# Minibinder design review: a nuclear transport factor 2 family protein

The target is a nuclear transport factor 2 family protein from Hyphomicrobiales.

Target sequence: MLGVACAQAGDKRLPVLTSDANRELVALDRDLIEQRIRAMWELRRRGEVKEVGALLAHDCVYSGKTWFGKPVSIRREGREACLEWARQINAMVQNVGMTVLNLVIDGEQAAACRRIKLRERGSGRVEEVVVCSYMRFRGGEVVEIVEYPDTLAIMRLLGD

Starting binder sequence: MLLDNFDVELEDEEDDKELKEYARELEEELIREFPNDPELIAALFLKAVFRYIFFGKPAKSVKDLLKN

Co-folded model of the target and the binder:
């Protein structure tokens, strides 16, 4: 990509990129990040958990912040643990539809909210669960995912 | 043990201790009931632990998790 902006010699005021070229470079980084996020979501929706691994850094950390009356923190460290978590979730629930409500990308960070229609496989209950997420990238790979799901919706999905 | 790979911590130490005890017994029962289905065991374990956390009650039996 952009060793174009090679800092040359003893003059450190370079890059020589125009404002248009600089804007294009920022847009490309943003497009790449968005493409990877949407690919990850589609793979997750299809239940193709193994393929998600190609998008995760080896040291990726997942955190789930589910809280209702009691602080609960779920943390999975490492690519394999993150994939195991995704498999466990996929075994418990089926994603039967997803709408992206918001997606904001700033550099290698992203925040999003999705409305996910989930079917709990055992009970057949269906609930729409809004999940807000924070994601951090490094070199095009995901290094951190934090999810904040609608706890009440999850309780309705899992309740009697 | 599934709980060893499921990093859950509750703020109240007594609640956390009870959760860990429940989770241990739960895994043993799941293996006993579904000895050849590790994917099902993992799914029902997760479901039961979340229901315990949210509703404060253990499942009556692991077979009830298939329906509820």
């Amino acid at each position: 990509m952009l060793g174009v902006a090679c800092a040359q010699a003893g003059d450190k005021r370079l890059p020589v990129l125009t404002s248009d070229a600089n804007r294009e470079l920022v847009a490309l980084d943003r497009d790449l990040i968005e493409q990877r996020i949407r690919a990850m979501w589609e793979l997750r929706r299809r239940g193709e958990v193994k393929e998600v691994g190609a998008l995760l850094a080896h040291d990726c950390v997942y955190s789930g912040k589910t809280w209702f009356g009691k602080p609960v923190s779920i943390r999975r460290e490492g690519r394999e643990a993150c994939l195991e978590w995704a498999r466990q979730i996929n075994a418990m629930v089926q994603n039967v539809g997803m709408t992206v409500l918001n997606l904001v990308i700033d550099g290698e960070q992203a925040a999003a909210c999705r409305r996910i229609k989930l079917r709990e496989r055992g009970s057949g209950r269906v609930e729409e669960v809004v999940v807000c997420s924070y994601m951090r990238f490094r070199g095009g790979e995901v290094v951190e995912i934090v999810e904040y799901p609608d706890t009440l919706a999850i309780m309705r999905l899992l309740g009697d | 043990m599934l709980l060893d790979n499921f990093d859950v911590e509750l703020e109240d130490e007594e609640d956390d201790k009870e959760l860990k005890e429940y989770a241990r017994e739960l895994e043993e029962e799941l293996i006993r009931e579904f000895p050849n289905d590790p994917e099902l065991i993992a799914a029902l374990f997760l479901k039961a632990v979340f229901r315990y956390i949210f509703f404060g009650k253990p499942a009556k039996s692991v077979k009830d998790l298939l329906k509820n």

All structures and binding effects described here are computational predictions, not laboratory measurements.

## 1. Phe6 to Ile, Lys47 to Tyr, Ile53 to Trp

The starting binder is the first template, the design against which mutants are compared. Its Phe6 rests on target Trp85 and its Ile53 on target Val72, while its Lys47 lies against target Met92 and forms a salt bridge with Glu120. Predicted affinity falls sharply. No reliable pose emerges, and although the lost charge is a plausible cause, the swaps cannot be separated.

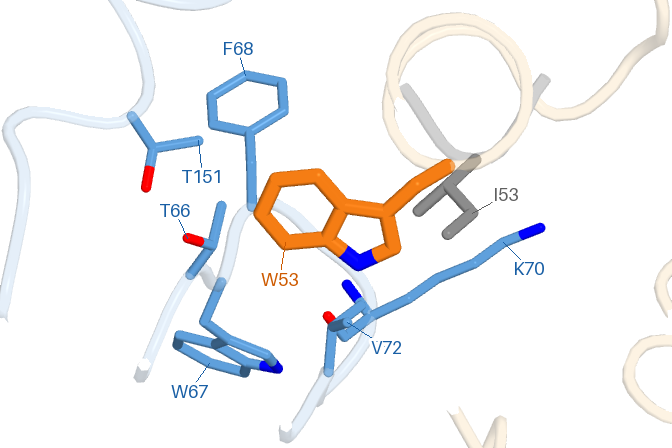
Ile53 to Trp is overlaid on the template's pose near target Phe68 and Val72, with the old side chain gray, the new one orange and target residues blue. Only one of the repeated predictions is pictured each time, with dashes for its possible hydrogen bonds; the discussion ignores those that don't recur across predictions.

## 2. Glu9 to Thr, Glu11 to Ile

In a binder loop, Glu9 grazes target Pro71, Val72 and Ser73, and Glu11 leans on that proline. Predicted affinity is essentially unchanged, and the template stays. Both replacements keep those contacts, and binder Ile53 gains target Phe68. Neither acidic group appears essential.

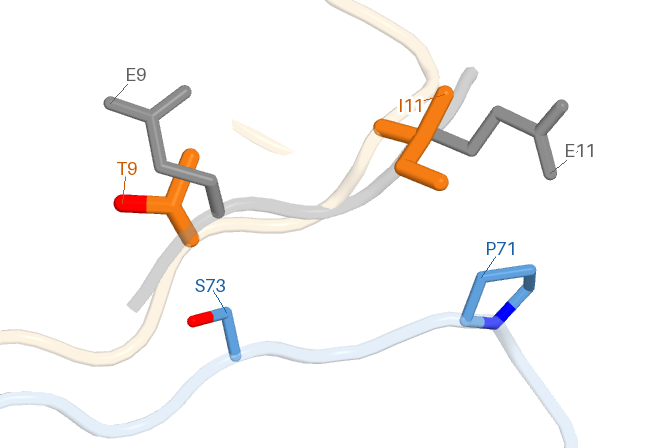
Glu9 to Thr and Glu11 to Ile appear beside target Pro71 and Ser73.

## 3. Phe6 to Lys, Lys47 to Ala

This mutant replaces the ring on target Trp85 and the lysine paired with target Glu120. The calculation strongly disfavors it, leaving its placement uncertain. Losing both aromatic packing and a salt bridge probably costs too much.

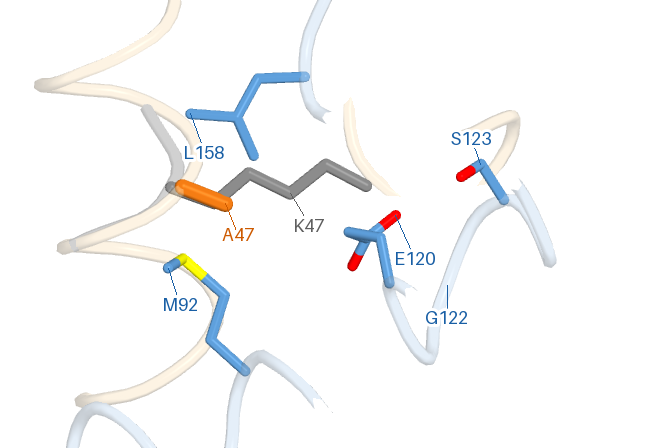
Lys47 to Ala is overlaid on the template's pose near target Met92 and Glu120.

## 4. Leu46 to Thr, Arg51 to Phe

On the binder's third helix, Leu46 nestles among target Trp85, Gln88, Ile89 and Met92. Binder Arg51 hydrogen-bonds to the backbone of target Leu158, close to the similarly charged Arg125. The mutant is expected to be a weaker binder. Its pose is unresolved, but small, polar threonine likely suits this largely hydrophobic patch poorly, and phenylalanine's ring cannot donate a hydrogen bond.

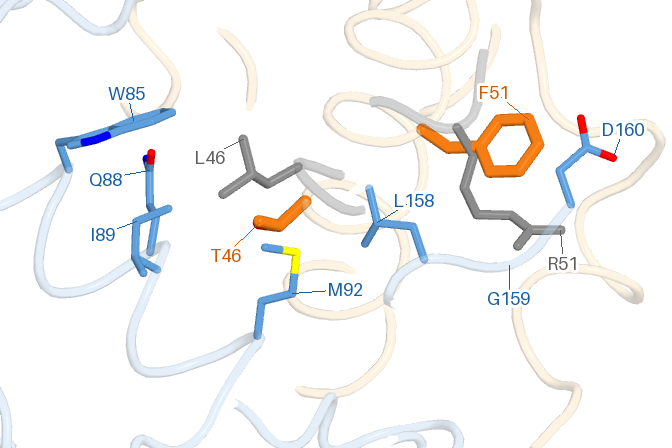
Leu46 to Thr and Arg51 to Phe appear with target Trp85, Met92 and Leu158.

## 5. Arg51 to Tyr, Phe54 to Leu

Binder Arg51 bonds to target Leu158, and binder Phe54 sits among target Thr66, Thr151, Ile154, Met155 and Leu158. The pair of swaps is predicted to be harmful. There is no dependable pose to show which is responsible, but removing the positive charge near target Arg125 again brings no net benefit.

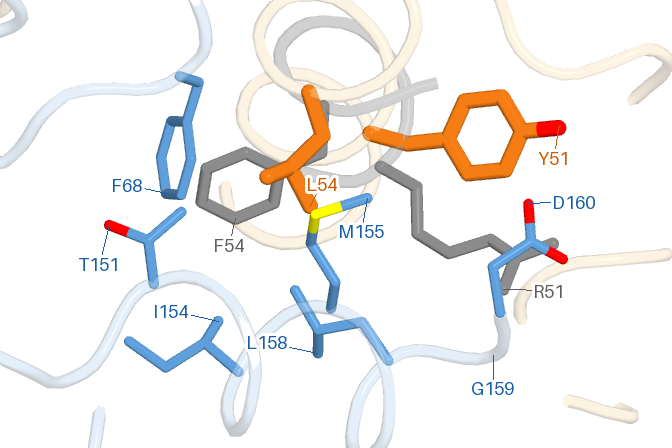
Arg51 to Tyr and Phe54 to Leu are drawn with target Thr151, Met155 and Leu158.

## 6. Phe6 to Tyr, Ile53 to Val

These conservative swaps add a hydroxyl to the ring on target Trp85 and shorten the side chain on target Val72. Predicted affinity falls, and the binder cannot be placed with confidence. At least one site may be sensitive to small changes in polarity or size.

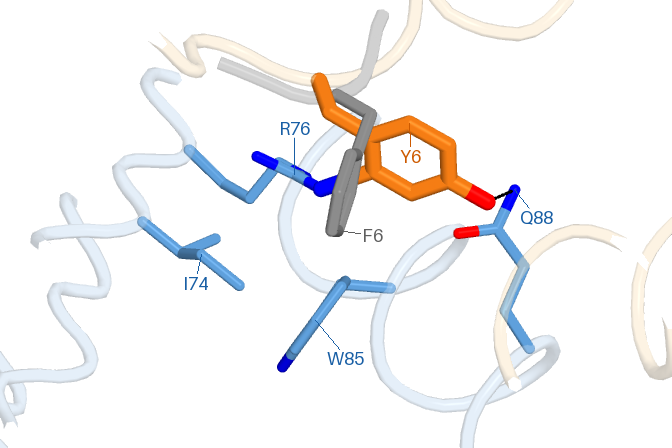
Phe6 to Tyr appears with target Ile74, Arg76 and Trp85.

## 7. Leu2 to Val, Lys47 to Gly

Binder Leu2 only brushes target Gln88, whereas binder Lys47 engages target Met92 and Glu120. A much weaker binder is expected. No trustworthy pose results, but suspicion falls on Lys47, whose removal is common to every large loss so far.

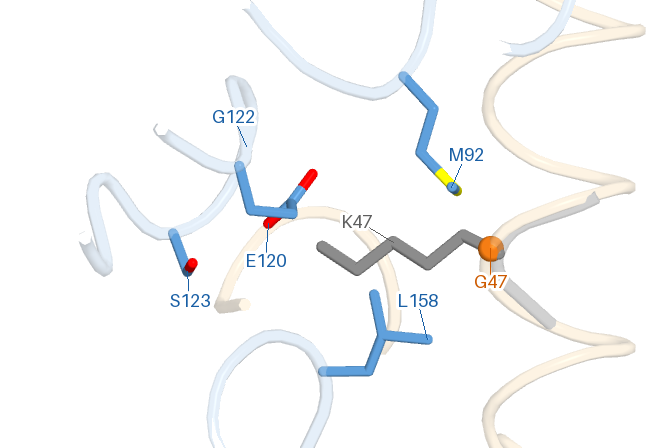
Lys47 to Gly is overlaid on the template's pose beside target Met92 and Glu120.

## 8. Phe50 to Leu

Phe50, on the binder's third helix, contacts target Ile74, Trp85 and Leu158. Predicted affinity rises, and this mutant becomes the template. Leucine keeps target Leu158 and exchanges the others for Met92, while binder Phe6 gains target Arg76. The smaller hydrophobic side chain may let the helix settle more comfortably.

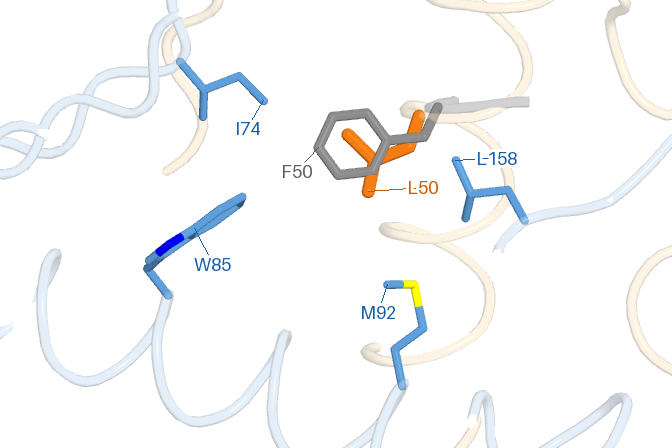
Phe50 to Leu is shown among target Ile74, Trp85, Met92 and Leu158.

## 9. Phe54 to Glu

Binder Phe54 now touches target Thr66, Thr151, Met155 and Leu158. The swap is predicted to be very harmful. The pose is uncertain, but burying a carboxylate against this mostly nonpolar surface would likely cost hydration with little in return.

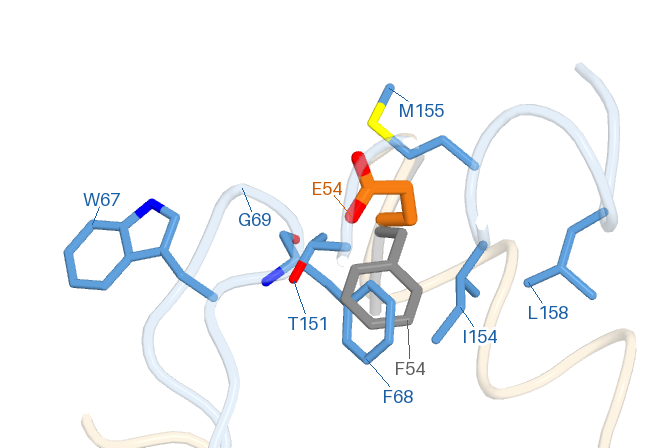
Phe54 to Glu appears near target Thr151, Ile154, Met155 and Leu158.

## 10. Ala43 to Phe, Phe55 to Ile

Binder Ala43 fits against target Ala91 and Met92, and binder Phe55 covers target Met155, Gly159 and Asp160. Predicted affinity drops steeply, with no credible pose. A bulky ring at position 43 may crowd the target helix, though the isoleucine could also contribute.

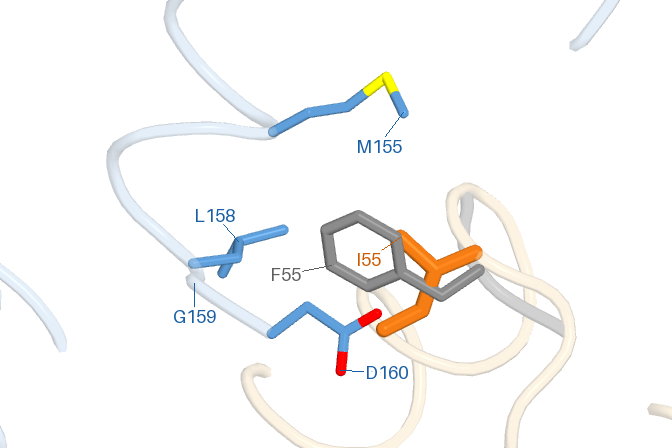
Phe55 to Ile is overlaid on the template's pose near target Met155, Gly159 and Asp160.

## 11. Ala43 to Gly, Asn68 to Ser

Binder Ala43 meets target Ala91 and Met92, while the binder's terminal Asn68 makes a backbone hydrogen bond to target Arg125. The calculation favors this mutant, making it the template. Gly43 only skims target Gln88, Ala91 and Met92, and Ser68 hardly reaches target Ser123. These lighter contacts do not explain the gain.

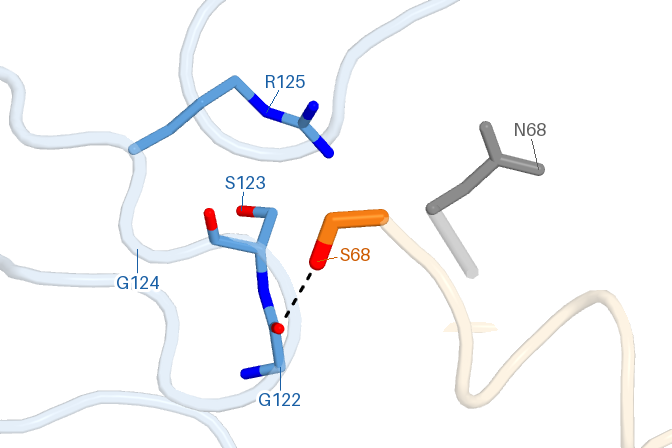
Asn68 to Ser is drawn beside target Ser123 and Arg125.

## 12. Asp7 to Asn, Ser68 to Asn

Binder Asp7 pairs backbone to backbone with target Arg75, and binder Ser68 grazes target Ser123. The swaps are predicted to be harmless, but are not kept. Asn7 retains the hydrogen bond and also lies against target Arg75, while Asn68 makes only glancing contacts. This neutral reversal hints that Gly43 matters more in the preceding gain, without isolating it.

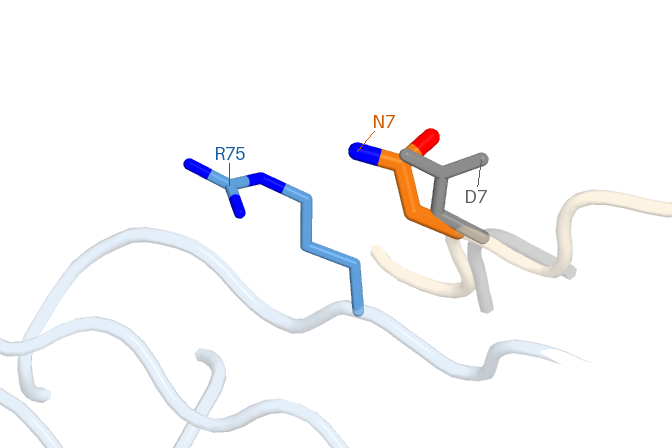
Asp7 to Asn appears with target Arg75.

## 13. Asp16 to Gln, Phe55 to Leu

Asp16, on the binder's second helix, has no lasting target contact, while Phe55 lies over target Met155, Leu158, Gly159 and Asp160. The mutant is expected to be a stronger binder and becomes the template.

Leu55 keeps target Met155 and Leu158. Binder Lys57 trades its salt bridge with target Asp160 for a hydrogen bond to that residue's backbone. Binder Arg51 loses a bond to target Gly159, and binder Phe54 loses target Met155. Leucine may fit this helix end better, but neither swap can take sole credit.

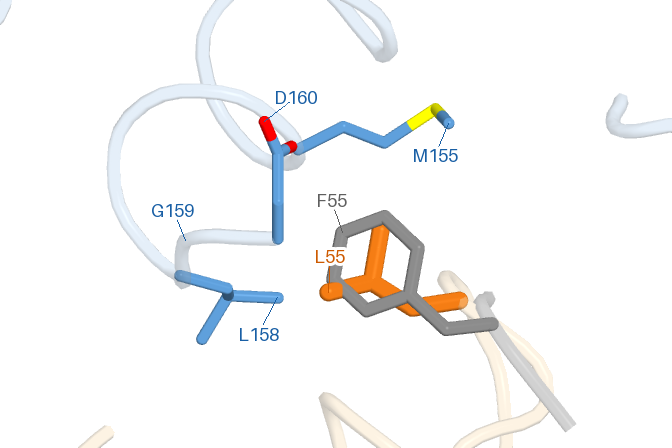
Phe55 to Leu is shown with target Met155, Leu158, Gly159 and Asp160.

## 14. Lys47 to Leu, Lys57 to Ile

Binder Lys47 contacts target Met92 and Glu120, near Arg125, and binder Lys57 holds target Asp160. The mutant is heavily disfavored by the calculation and has no settled pose. Leucine could mimic lysine's hydrocarbon stem but not its charge, which again suggests that the Glu120 salt bridge matters.

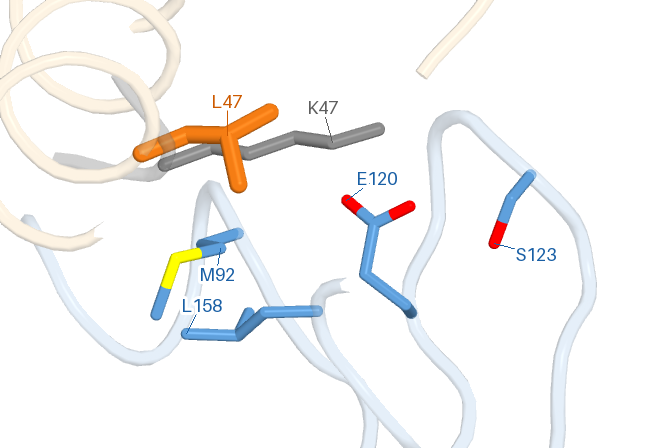
Lys47 to Leu appears beside target Met92 and Glu120.

## 15. Glu39 to Asp

Glu39, early in the binder's third helix, forms a salt bridge with target Arg87. Predicted affinity holds about level, so the template stands. Aspartate keeps the bridge, suggesting that either length serves. Elsewhere, binder Phe54 gains target Ile154, and binder Lys57 loses its hydrogen bond to target Asp160.

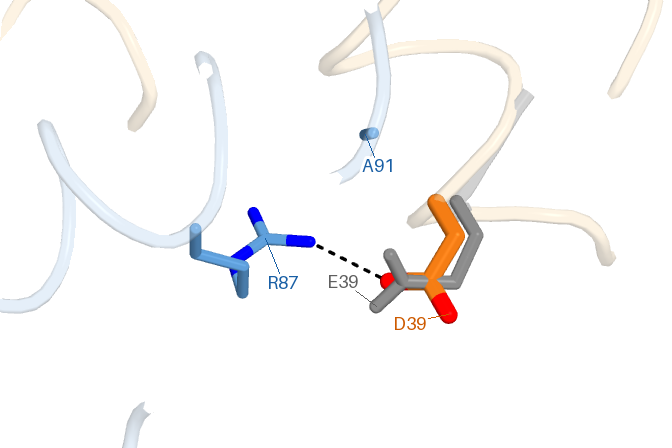
Glu39 to Asp is drawn with target Arg87 and Ala91.

## 16. Asp7 to Gly, Pro38 to Glu, Phe54 to Leu

Binder Asp7 now only brushes target Ser73, Arg75 and Arg76, and binder Pro38 grazes target Arg87. Binder Phe54 rests on target Thr66, Thr151 and Leu158. Predicted affinity rises, and all three swaps are kept.

Gly7 restores backbone pairing with target Arg75, perhaps through added flexibility. Glu38 scarcely meets target Arg87, and Leu54 lightly touches target Phe68, Thr151, Ile154, Met155 and Leu158. Target Asp160 now contacts binder Leu55 instead of Lys57. No swap is isolated, but tolerance of Leu54 here points toward Arg51 as the problem in mutant 5, though the templates differ.

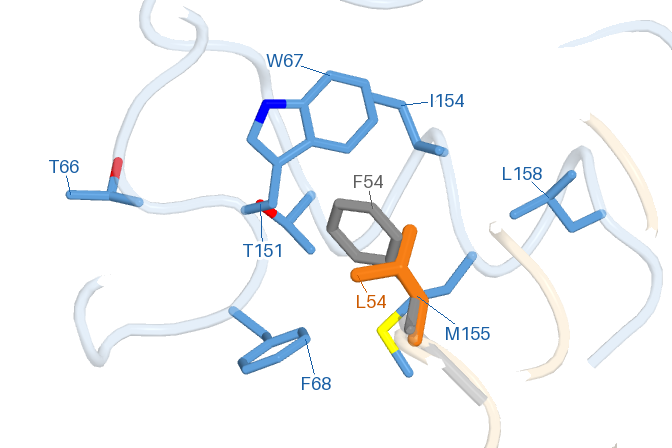
Phe54 to Leu appears among target Phe68, Thr151, Ile154, Met155 and Leu158.

## What the predictions favor

Mutant 16 is the best design, with predicted binding far stronger than the start's. It carries Asp7 to Gly, Asp16 to Gln, Pro38 to Glu, Ala43 to Gly, Asn68 to Ser, and leucines in place of Phe50, Phe54 and Phe55.

Final binder sequence: MLLDNFGVELEDEEDQKELKEYARELEEELIREFPNDEELIAGLFLKAVLRYILLGKPAKSVKDLLKS

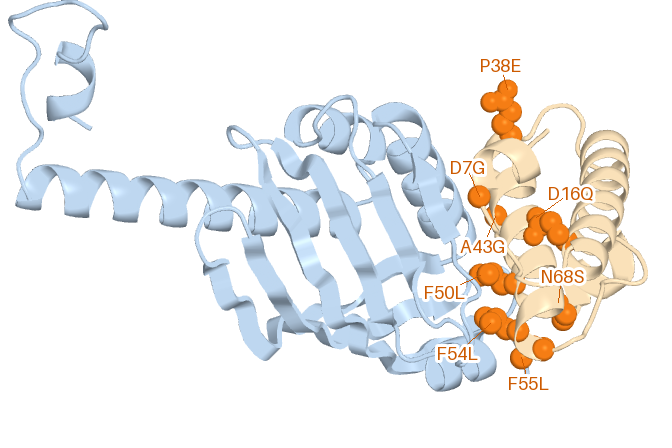
The final complex shows the target in pale blue and the binder in pale orange, with side chains that differ from the start as orange spheres.

The predictions favor a binder helix presenting medium-sized hydrophobic side chains. Its Leu46 meets target Trp85, Gln88, Ile89 and Met92, its Leu50 meets target Met92 and Leu158, and its Leu55 meets target Met155 and Leu158. Only Leu50 has a benefit shown by a single swap. Charged binder residues flank this surface: Lys47 pairs with target Glu120, Arg51 bonds to the backbone of target Leu158, and either acid at position 39 pairs with target Arg87.

Near the binder's N terminus, the favored arrangement keeps Phe6 on target Trp85, while the backbone of binder residues 5, 6, 7 and 9 hydrogen-bonds along target Ser73, Arg75 and Arg76.

The calculation argues directly against an acid at binder position 54. Every mutant lacking Lys47 also fares far worse, though each carries other swaps. With less certainty, combined swaps caution against bulk at binder position 43, a small polar residue at 46, and replacing Phe6, Arg51 or Ile53.